Researcher: A binder for this DUF309 domain-containing protein from Allobacillus faces a largely helical site where aromatic and aliphatic side chains lie among acids and bases. How can it cover the nonpolar surface while giving those charges suitable partners?

The target sequence is: MYPKQFLEYLYEFHYTRDYFECHEVLEDFWKNKTEMKRDSVWTGLIQLAVSLYHYRRGNMVGAKKLIDRCNEKLMEHPDELDCLGLSNRELLTLVSDLQYNIDANVPYKSVDLPIASEKLKEKLQHFAIQKNEHTEYAYQVTDERVIHRHLKEFRNDH

The starting minibinder, 74 residues long, is: MRTLAELLREAGYGGDRLEPDPDPEFLIERAERRGQPELAAALAANQPRVRAAFDELEDQEGPTWRQVRELLER

Predicted structure:
């Protein structure tokens, strides 16, 4: 059984690329539905979203700090990642690739989490369809309206 | 005029546990999305102080928003 907040995290991560919302949903879940352990699979997934938030905005120092912390957390919880329906091996490879790319100042590019469970893939697809917003993953979101969704303008205040 | 610590308390940052990896940029964006422009401006004007408070608490077990607010009142 997948927590609804994990589905919401996956939806925002893949269909909108709103990493701020990924952070908010999963942090709220961590605070209210877990034992709030700072060393957990949940804090690792939160740190991944925070790293990507900074990476896309050009804060490479913040991006690196958080991707390194993410790596530390996820390496210690591989069985929990698998239980969540993610491929722990592919996810750790993805995180390692992000660490390298951030260190090398490679420009931001969207990444997809390795969902191994077909049941989870189906639930995520249905969730996205119910939102009536998307039917496929978002690719390479550089749209100012998504990156800076908190700002009032999408055409005038750049 | 309300201080940054007072604005944080009024916004719900009372005595609850500090989140992992707290980040003033996320606090600013949250304040903006929630329609709290005075808090957003105060956070933006005080980012180094906020980062310093988070850094001081980083190695403590179970840090709280009360501790953050107390550091900011100095």
């Amino acid at each position: 059984m997948y927590p609804k907040q994990f589905l919401e995290y996956l939806y925002e991560f893949h269909y909108t690329r709103d990493y701020f919302e990924c952070h908010e949903v999963l942090e709220d879940f961590w605070k209210n539905k877990t034992e709030m352990k700072r060393d957990s699979v949940w804090t690792g997934l939160i740190q991944l979203a925070v790293s990507l938030y900074h990476y896309r905005r050009g804060n490479m120092v913040g991006a690196k700090k958080l991707i390194d912390r993410c790596n530390e957390k996820l390496m210690e919880h591989p069985d929990e990642l698998d239980c969540l329906g993610l491929s722990n091996r592919e996810l750790l490879t993805l995180v390692s690739d992000l660490q390298y790319n951030i260190d090398a100042n490679v420009p931001y590019k969207s990444v997809d989490l390795p969902i191994a469970s077909e049941k989870l893939k189906e639930k995520l697809q249905h969730f996205a369809i119910q939102k009536n917003e998307h039917t496929e993953y978002a690719y390479q979101v550089t749209d100012e309206r998504v990156i800076h969704r908190h700002l009032k303008e999408f055409r005038n205040d750049h | 005029m309300r201080t940054l610590a007072e604005l944080l308390r009024e916004a719900g940052y009372g005595g609850d546990r500090l989140e992992p990896d707290p980040d003033p940029e996320f606090l600013i964006e949250r304040a903006e999305r929630r329609g709290q422009p005075e808090l957003a401006a105060a956070l933006a004007a005080n980012q180094p102080r906020v980062r310093a408070a988070f850094d001081e608490l980083e190695d403590q077990e179970g840090p709280t928003w009360r501790q953050v607010r107390e550091l900011l009142e100095r």

Modeller: Initially it uses helix 2, the preceding loop and a little of helix 3. All structures and binding effects here are computed, not measured. Each variant is compared with its parent, the best design so far.

Researcher: In binder helix 2, Phe26 rests against target Phe20, His23, Val50 and Tyr53. Binder Arg33 pairs with target Asp18 and Glu21 and touches Phe20 and Arg149. Does Phe26 to Asn with Arg33 to His enhance binding?

Modeller: No, predicted binding is greatly diminished, and no reliable pose emerges. Losing nonpolar bulk and a positive charge together may explain it.

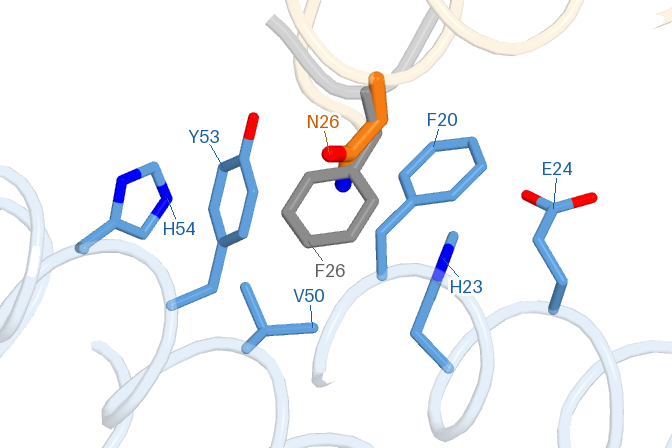
Phe26 to Asn, with the old side chain gray, the new one orange and target residues, including Phe20 and Tyr53, blue. Throughout, dashed lines are the polar contacts of just the one model drawn; the text counts only contacts that most of the models share.

Researcher: In helix 2, Arg30 contacts target Phe20 and Glu24, and Glu32 touches target His150. In helix 3, Glu58 pairs with target Arg69. Would a variant with Arg30 to Ile, Glu32 to Gln and Glu58 to Arg be preferred?

Modeller: No, the parent is predicted to bind far better. The variant cannot be placed confidently, perhaps because it gives up complementary charges on both helices.

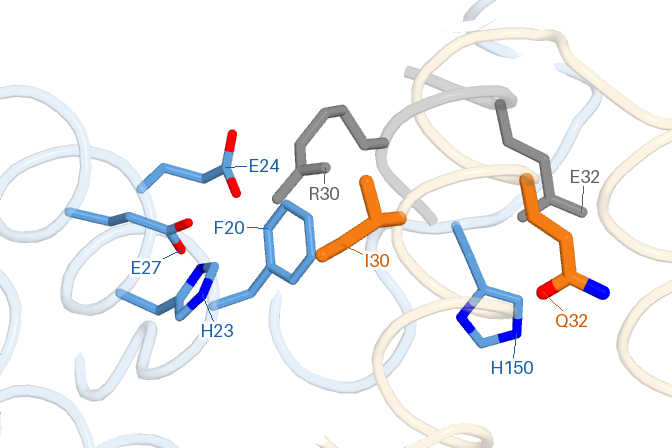
Arg30 to Ile and Glu32 to Gln, with target Phe20, Glu24 and His150.

Researcher: The backbone of binder loop residue Leu18 hydrogen-bonds to target Arg38. True or false: combining Leu18 to Tyr, Phe26 to Met and Arg30 to Tyr weakens binding.

Modeller: True, by a wide predicted margin, with no dependable pose. Losing the salt bridge to target Glu24 is a plausible cause, but no mutation is isolated.

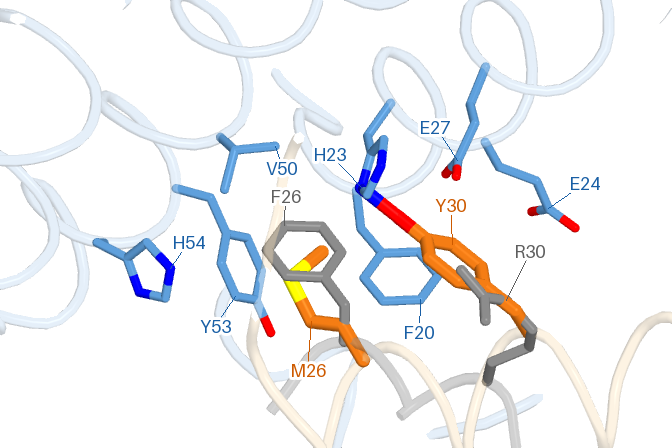
Phe26 to Met and Arg30 to Tyr, with target Phe20, Glu24 and Val50.

Researcher: Binder loop residue Arg17 only grazes target Lys31 and Met36. Is binding enhanced by Arg17 to Leu with Phe26 to Trp?

Modeller: No, modelled binding falls sharply. Leu17 lies against target Trp30 and Met36, and salt bridges appear elsewhere, but Trp26 reaches only target Phe20 and His23. The larger ring may not fit beside target Val50 and Tyr53.

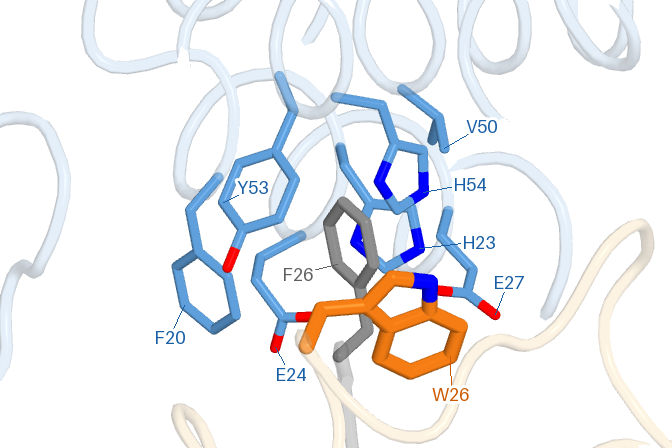
Phe26 to Trp, with target Phe20, His23, Val50 and Tyr53.

Researcher: Glu29, in binder helix 2, touches target Phe20 and His150 and hydrogen-bonds to Tyr53. Would Glu29 to Leu with Arg33 to Tyr beat the parent?

Modeller: No, the parent is expected to bind better. Leu29 keeps only target Phe20, and Tyr33 finds no lasting partner. The lost hydrogen bond and salt bridges probably outweigh contacts gained elsewhere.

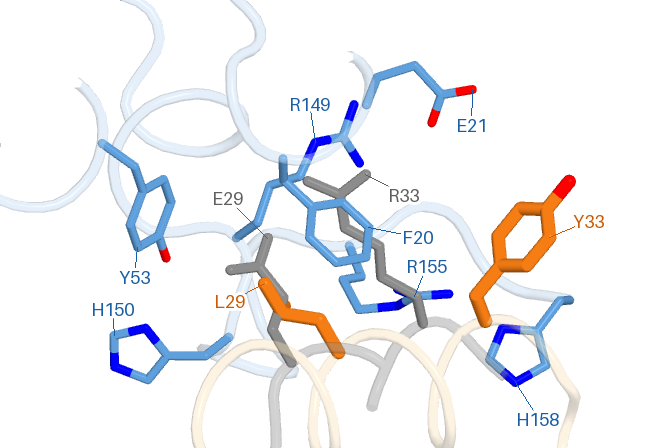
Glu29 to Leu and Arg33 to Tyr, with target Phe20, Glu21 and Tyr53.

Researcher: Binder loop residue Glu19 pairs with target Lys31 but sits against the like-charged Glu27. True or false: Glu19 to Lys with Arg30 to His binds less tightly.

Modeller: True, much less tightly in the prediction, and the pose is uncertain. Lysine might suit target Glu27 yet repel Lys31, while the mostly neutral histidine would poorly replace arginine's charge.

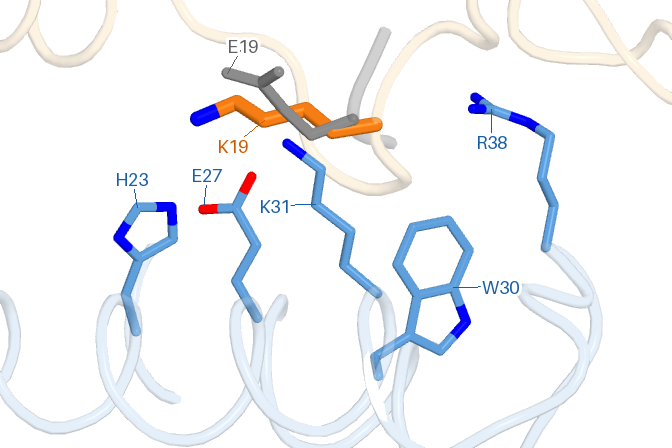
Glu19 to Lys, with target Glu27 and Lys31.

Researcher: Returning to the binder positions near target Met36 and Tyr53, do Arg17 to Glu, Phe26 to Tyr and Glu29 to Asn together enhance binding?

Modeller: No, computed binding is greatly diminished. Without a trustworthy pose the cause is unclear, though burying tyrosine's hydroxyl could be costly.

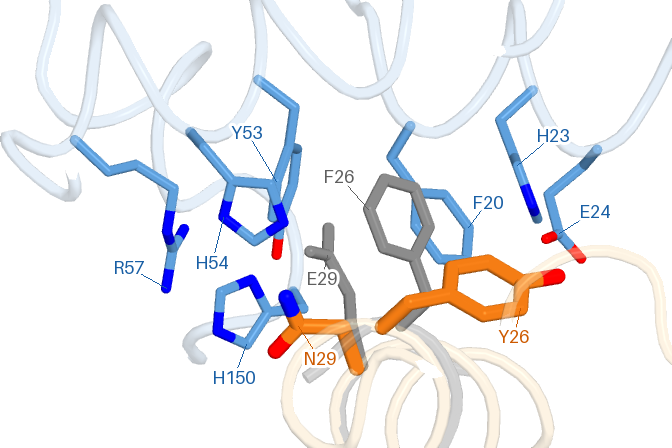
Phe26 to Tyr and Glu29 to Asn, overlaid on the parent's pose, with target Phe20, Tyr53 and His150.

Researcher: Would Phe26 to Tyr be preferred alongside Glu32 to Leu and Glu58 to Arg, which replace the partners of target His150 and Arg69?

Modeller: No, predictions strongly favor the parent and leave the variant's placement unresolved. Besides the added hydroxyl, an arginine facing target Arg69 could turn attraction into repulsion.

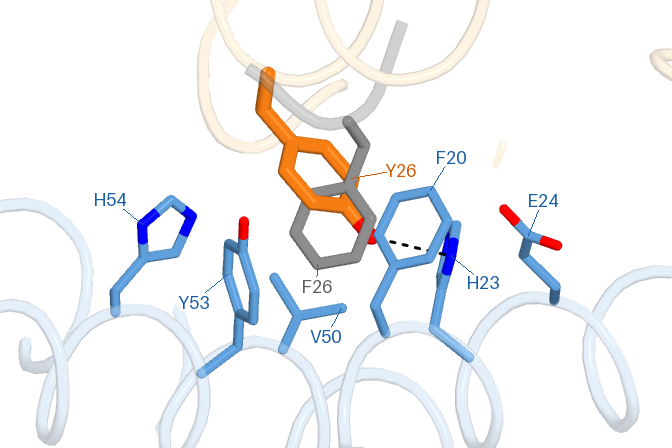
Phe26 to Tyr, with target Phe20, His23 and Val50.

Researcher: True or false: Phe26 to Val with Arg33 to Leu, both at positions touching target Phe20, loosens binding.

Modeller: True, the predicted loss is large, with no convincing pose. Valine may be too short to span the nonpolar patch, and leucine cannot pair with the target's acids.

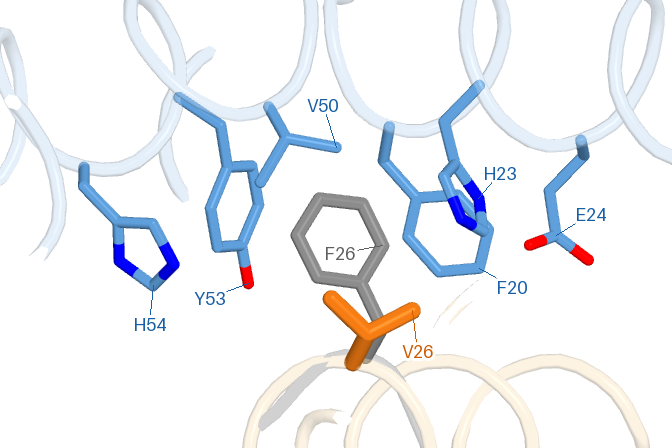
Phe26 to Val, overlaid on the parent's pose, with target Phe20, Val50 and Tyr53.

Researcher: Binder Glu29 and Glu32 both lean on target His150. Is binding enhanced by Glu29 to Arg with Glu32 to Asp?

Modeller: No, it is predicted to drop steeply, and no clear arrangement emerges. A positive charge may be unwelcome near target Arg57 and Arg149.

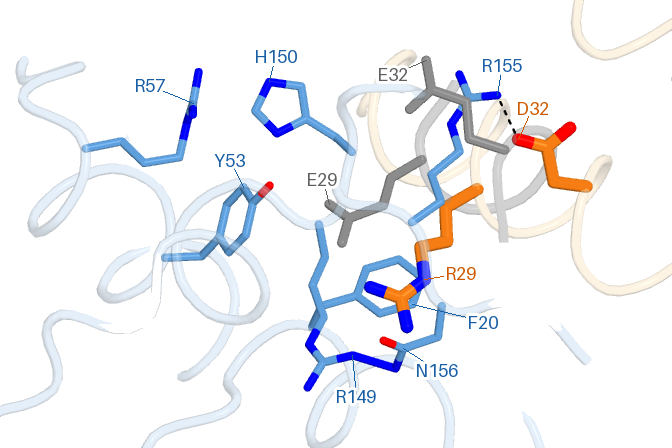
Glu29 to Arg and Glu32 to Asp, with target Arg57, Arg149 and His150.

Researcher: At those same positions, would Glu29 to Lys with Glu32 to Ala be preferred?

Modeller: No, the parent's modelled binding is far better. The binder shifts, Lys29 touches only target Phe20, and Ala32 has no stable contact. Binder Arg33 also loses target Asp18, suggesting that these glutamates help position the helix.

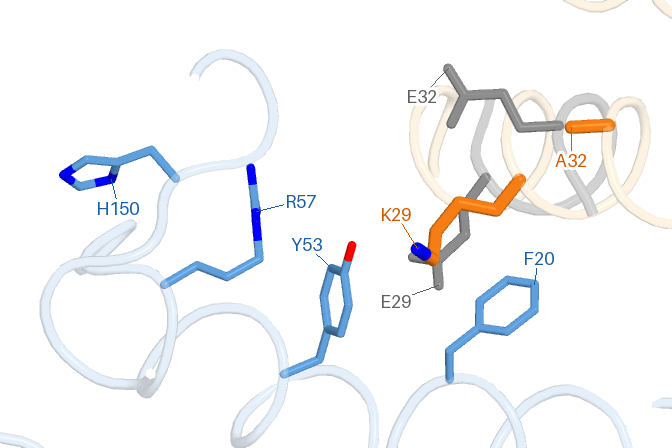
Glu29 to Lys and Glu32 to Ala, with target Phe20, Tyr53 and His150.

Researcher: Binder loop residue Asp23 hydrogen-bonds to target His54. True or false: Asp23 to Val with Arg30 to Asn binds less tightly.

Modeller: True, predicted binding is much weaker. Val23 touches target Leu66 instead, Asn30 makes no steady contact, and binder Arg33 again loses target Asp18. The new packing seems a poor exchange for those polar interactions.

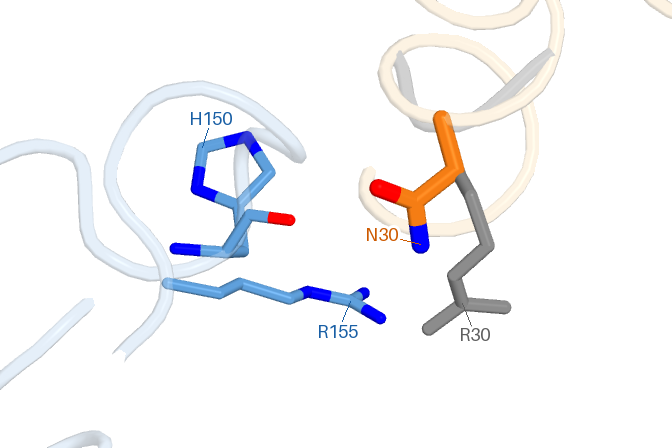
Arg30 to Asn, with the parent overlaid on the variant's pose, and target His150 and Arg155.

Researcher: Does Glu19 to Trp, replacing the partner of target Lys31, enhance binding together with Phe26 to Ile at the nonpolar patch?

Modeller: No, computed binding is greatly diminished, without a credible pose. Tryptophan cannot keep the salt bridge, and isoleucine's branching near the backbone may fit poorly.

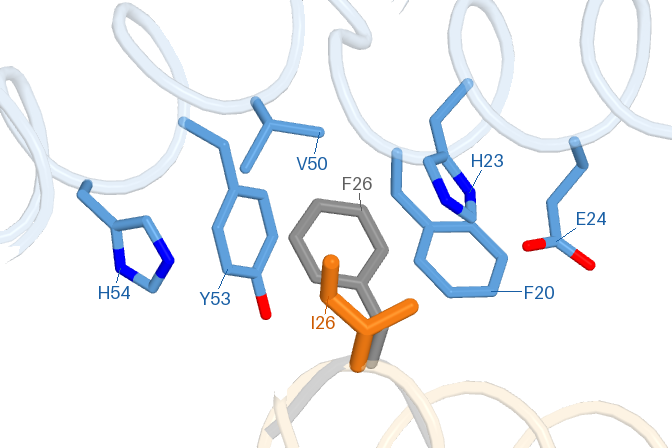
Phe26 to Ile, overlaid on the parent's pose, with target Phe20, His23 and Val50.

Researcher: Binder loop residue Asp21 hydrogen-bonds to target Gln47, touches Leu66 and pairs with Arg69. Asp55, in binder helix 3, has no consistent partner. Would Glu19 to Asp, Asp21 to Gln and Asp55 to Glu be preferred?

Modeller: Yes, this variant is predicted to bind better and becomes the parent. Asp19 keeps target Lys31 and adds a backbone hydrogen bond to Arg38. Gln21 hydrogen-bonds to target Gln47 and Arg69 while still touching Leu66, and Glu55 forms a salt bridge with target Lys65. Binder Arg30 also gains target Glu27. Longer reach at 21 and 55 may help, though the mutations cannot be credited separately.

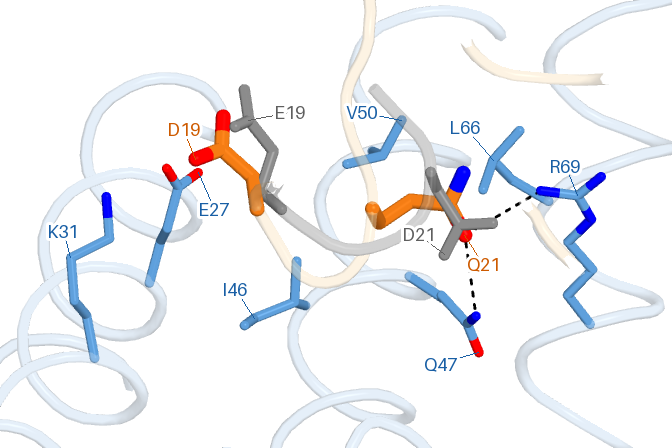
Asp21 to Gln and Glu19 to Asp, with target Lys31, Gln47 and Arg69.

Researcher: Binder loop residue Pro22 brushes target Arg38, while the helix 3 glutamates pair with target Lys65 and Arg69. True or false: combining Pro22 to Arg, Glu55 to Asp and Glu58 to Tyr weakens binding.

Modeller: True, severely, according to the prediction. Asp55 pairs with target Lys65 and Arg69, and Tyr58 contacts target Arg38, Arg69 and Glu72. However, Arg22 puts positive charge beside target Arg38, and binder Gln21 loses target Gln47. Repulsion and the loss of proline's rigidity may unsettle the loop.

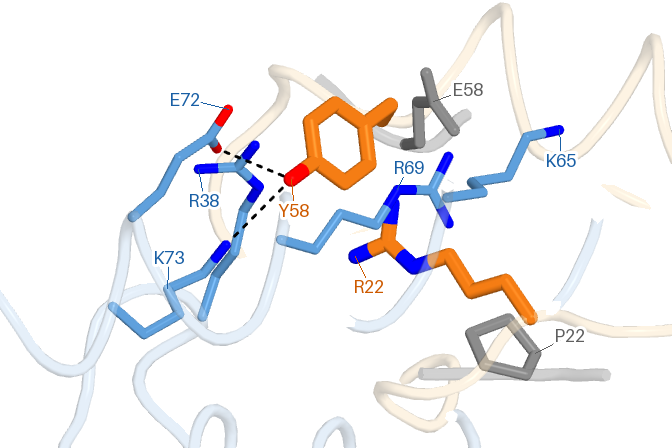
Glu58 to Tyr and Pro22 to Arg, with target Arg38, Arg69 and Glu72.

Researcher: Glu25, in binder helix 2, touches target His54 and pairs with Arg57. Binder loop residue Gly62 has no regular contact. Is binding enhanced by Glu25 to Asp with Gly62 to Arg?

Modeller: Yes, predicted binding is enhanced, and both mutations carry forward. Asp25 keeps target His54 but loses the salt bridge, and Arg62 finds no steady partner, so the contacts do not explain the gain.

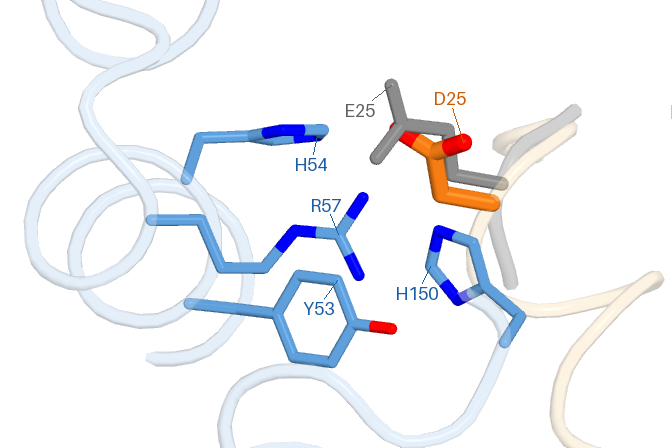
Glu25 to Asp, with target His54 and Arg57.

Researcher: Binder Glu29 now pairs with target Arg149, while binder Asp19 and Arg33 retain their salt bridges. Would Asp19 to Leu, Glu29 to Val and Arg33 to Leu be preferred?

Modeller: No, the parent is expected to bind far better. Leu19 touches target Glu27, Val29 touches target Phe20, Arg149 and His150, and Leu33 touches target Phe20. Such packing apparently cannot replace the charge pairing lost at these positions.

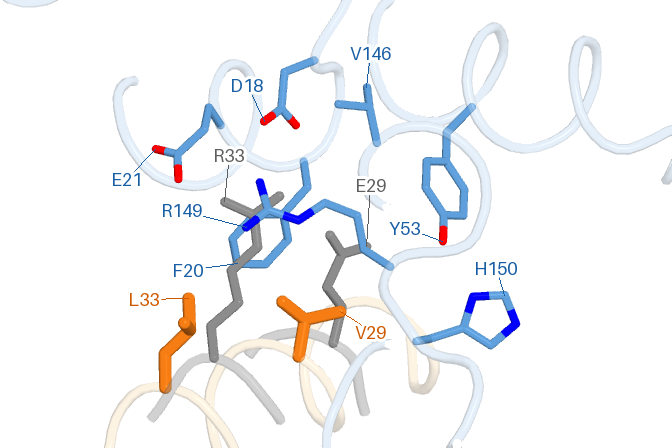
Glu29 to Val and Arg33 to Leu, with target Asp18, Phe20, Glu21 and Arg149.

Researcher: Binder loop residue Gly15 has no persistent contact, and binder Phe26 still covers the nonpolar patch. True or false: Gly15 to Asp with Phe26 to Met binds less tightly.

Modeller: False; it is predicted to bind more tightly, and both mutations are kept. Met26 preserves contact with target Phe20, His23, Val50 and Tyr53, while Asp15 has no stable partner. Binder Asp23, Glu29 and Arg30 gain packing, though binder Asp19 loses its backbone hydrogen bond. Flexible methionine may let its neighbors settle, but Asp15 could also contribute. The earlier loss with Met26 therefore probably reflects its companion mutations.

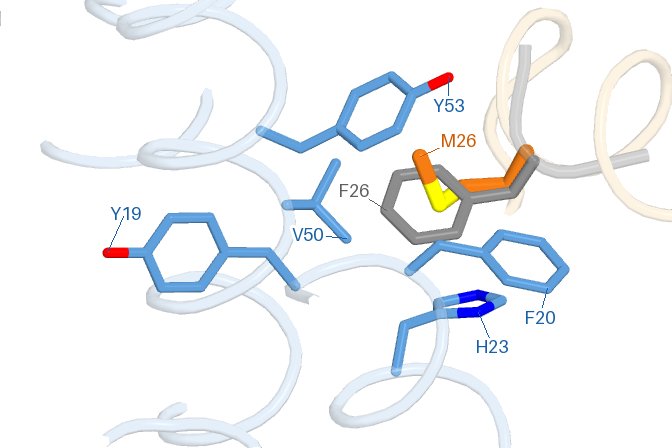
Phe26 to Met, with target Phe20, His23, Val50 and Tyr53.

Researcher: Which design is best overall?

Modeller: The one combining Gly15 to Asp, Glu19 to Asp, Asp21 to Gln, Glu25 to Asp, Phe26 to Met, Asp55 to Glu and Gly62 to Arg. It is predicted to bind far better than the start, with a confidently modelled interface.

Its sequence is: MRTLAELLREAGYGDDRLDPQPDPDMLIERAERRGQPELAAALAANQPRVRAAFEELEDQERPTWRQVRELLER

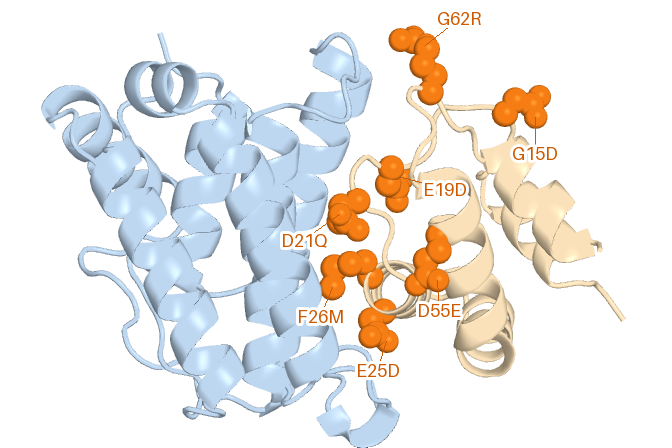
The final complex, with the target pale blue, the binder pale orange and side chains that differ from the start as orange spheres.

Researcher: What does this target want from a binder?

Modeller: The predictions favor a nonpolar center surrounded by matched polar groups. Binder position 26 suits methionine or phenylalanine, both of which span target Phe20, His23, Val50 and Tyr53. Along helix 2, the favored residues are Glu29 for target Tyr53 and His150, Arg30 for target Glu24 and Glu27, and Arg33 for target Asp18 and Glu21. In the loop, an acid at 19 meets target Lys31, glutamine at 21 links target Gln47 and Arg69, and aspartate at 23 meets target His54. Helix 3 acids at 55 and 58 complement target Lys65 and Arg69.

The predictions disfavor variants with short, beta-branched, polar or oversized residues at 26, positive charges at 19, 22, 29 or 58, or uncharged replacements for the arginines at 30 and 33. Because the mutations always come in groups, each preference remains an inference.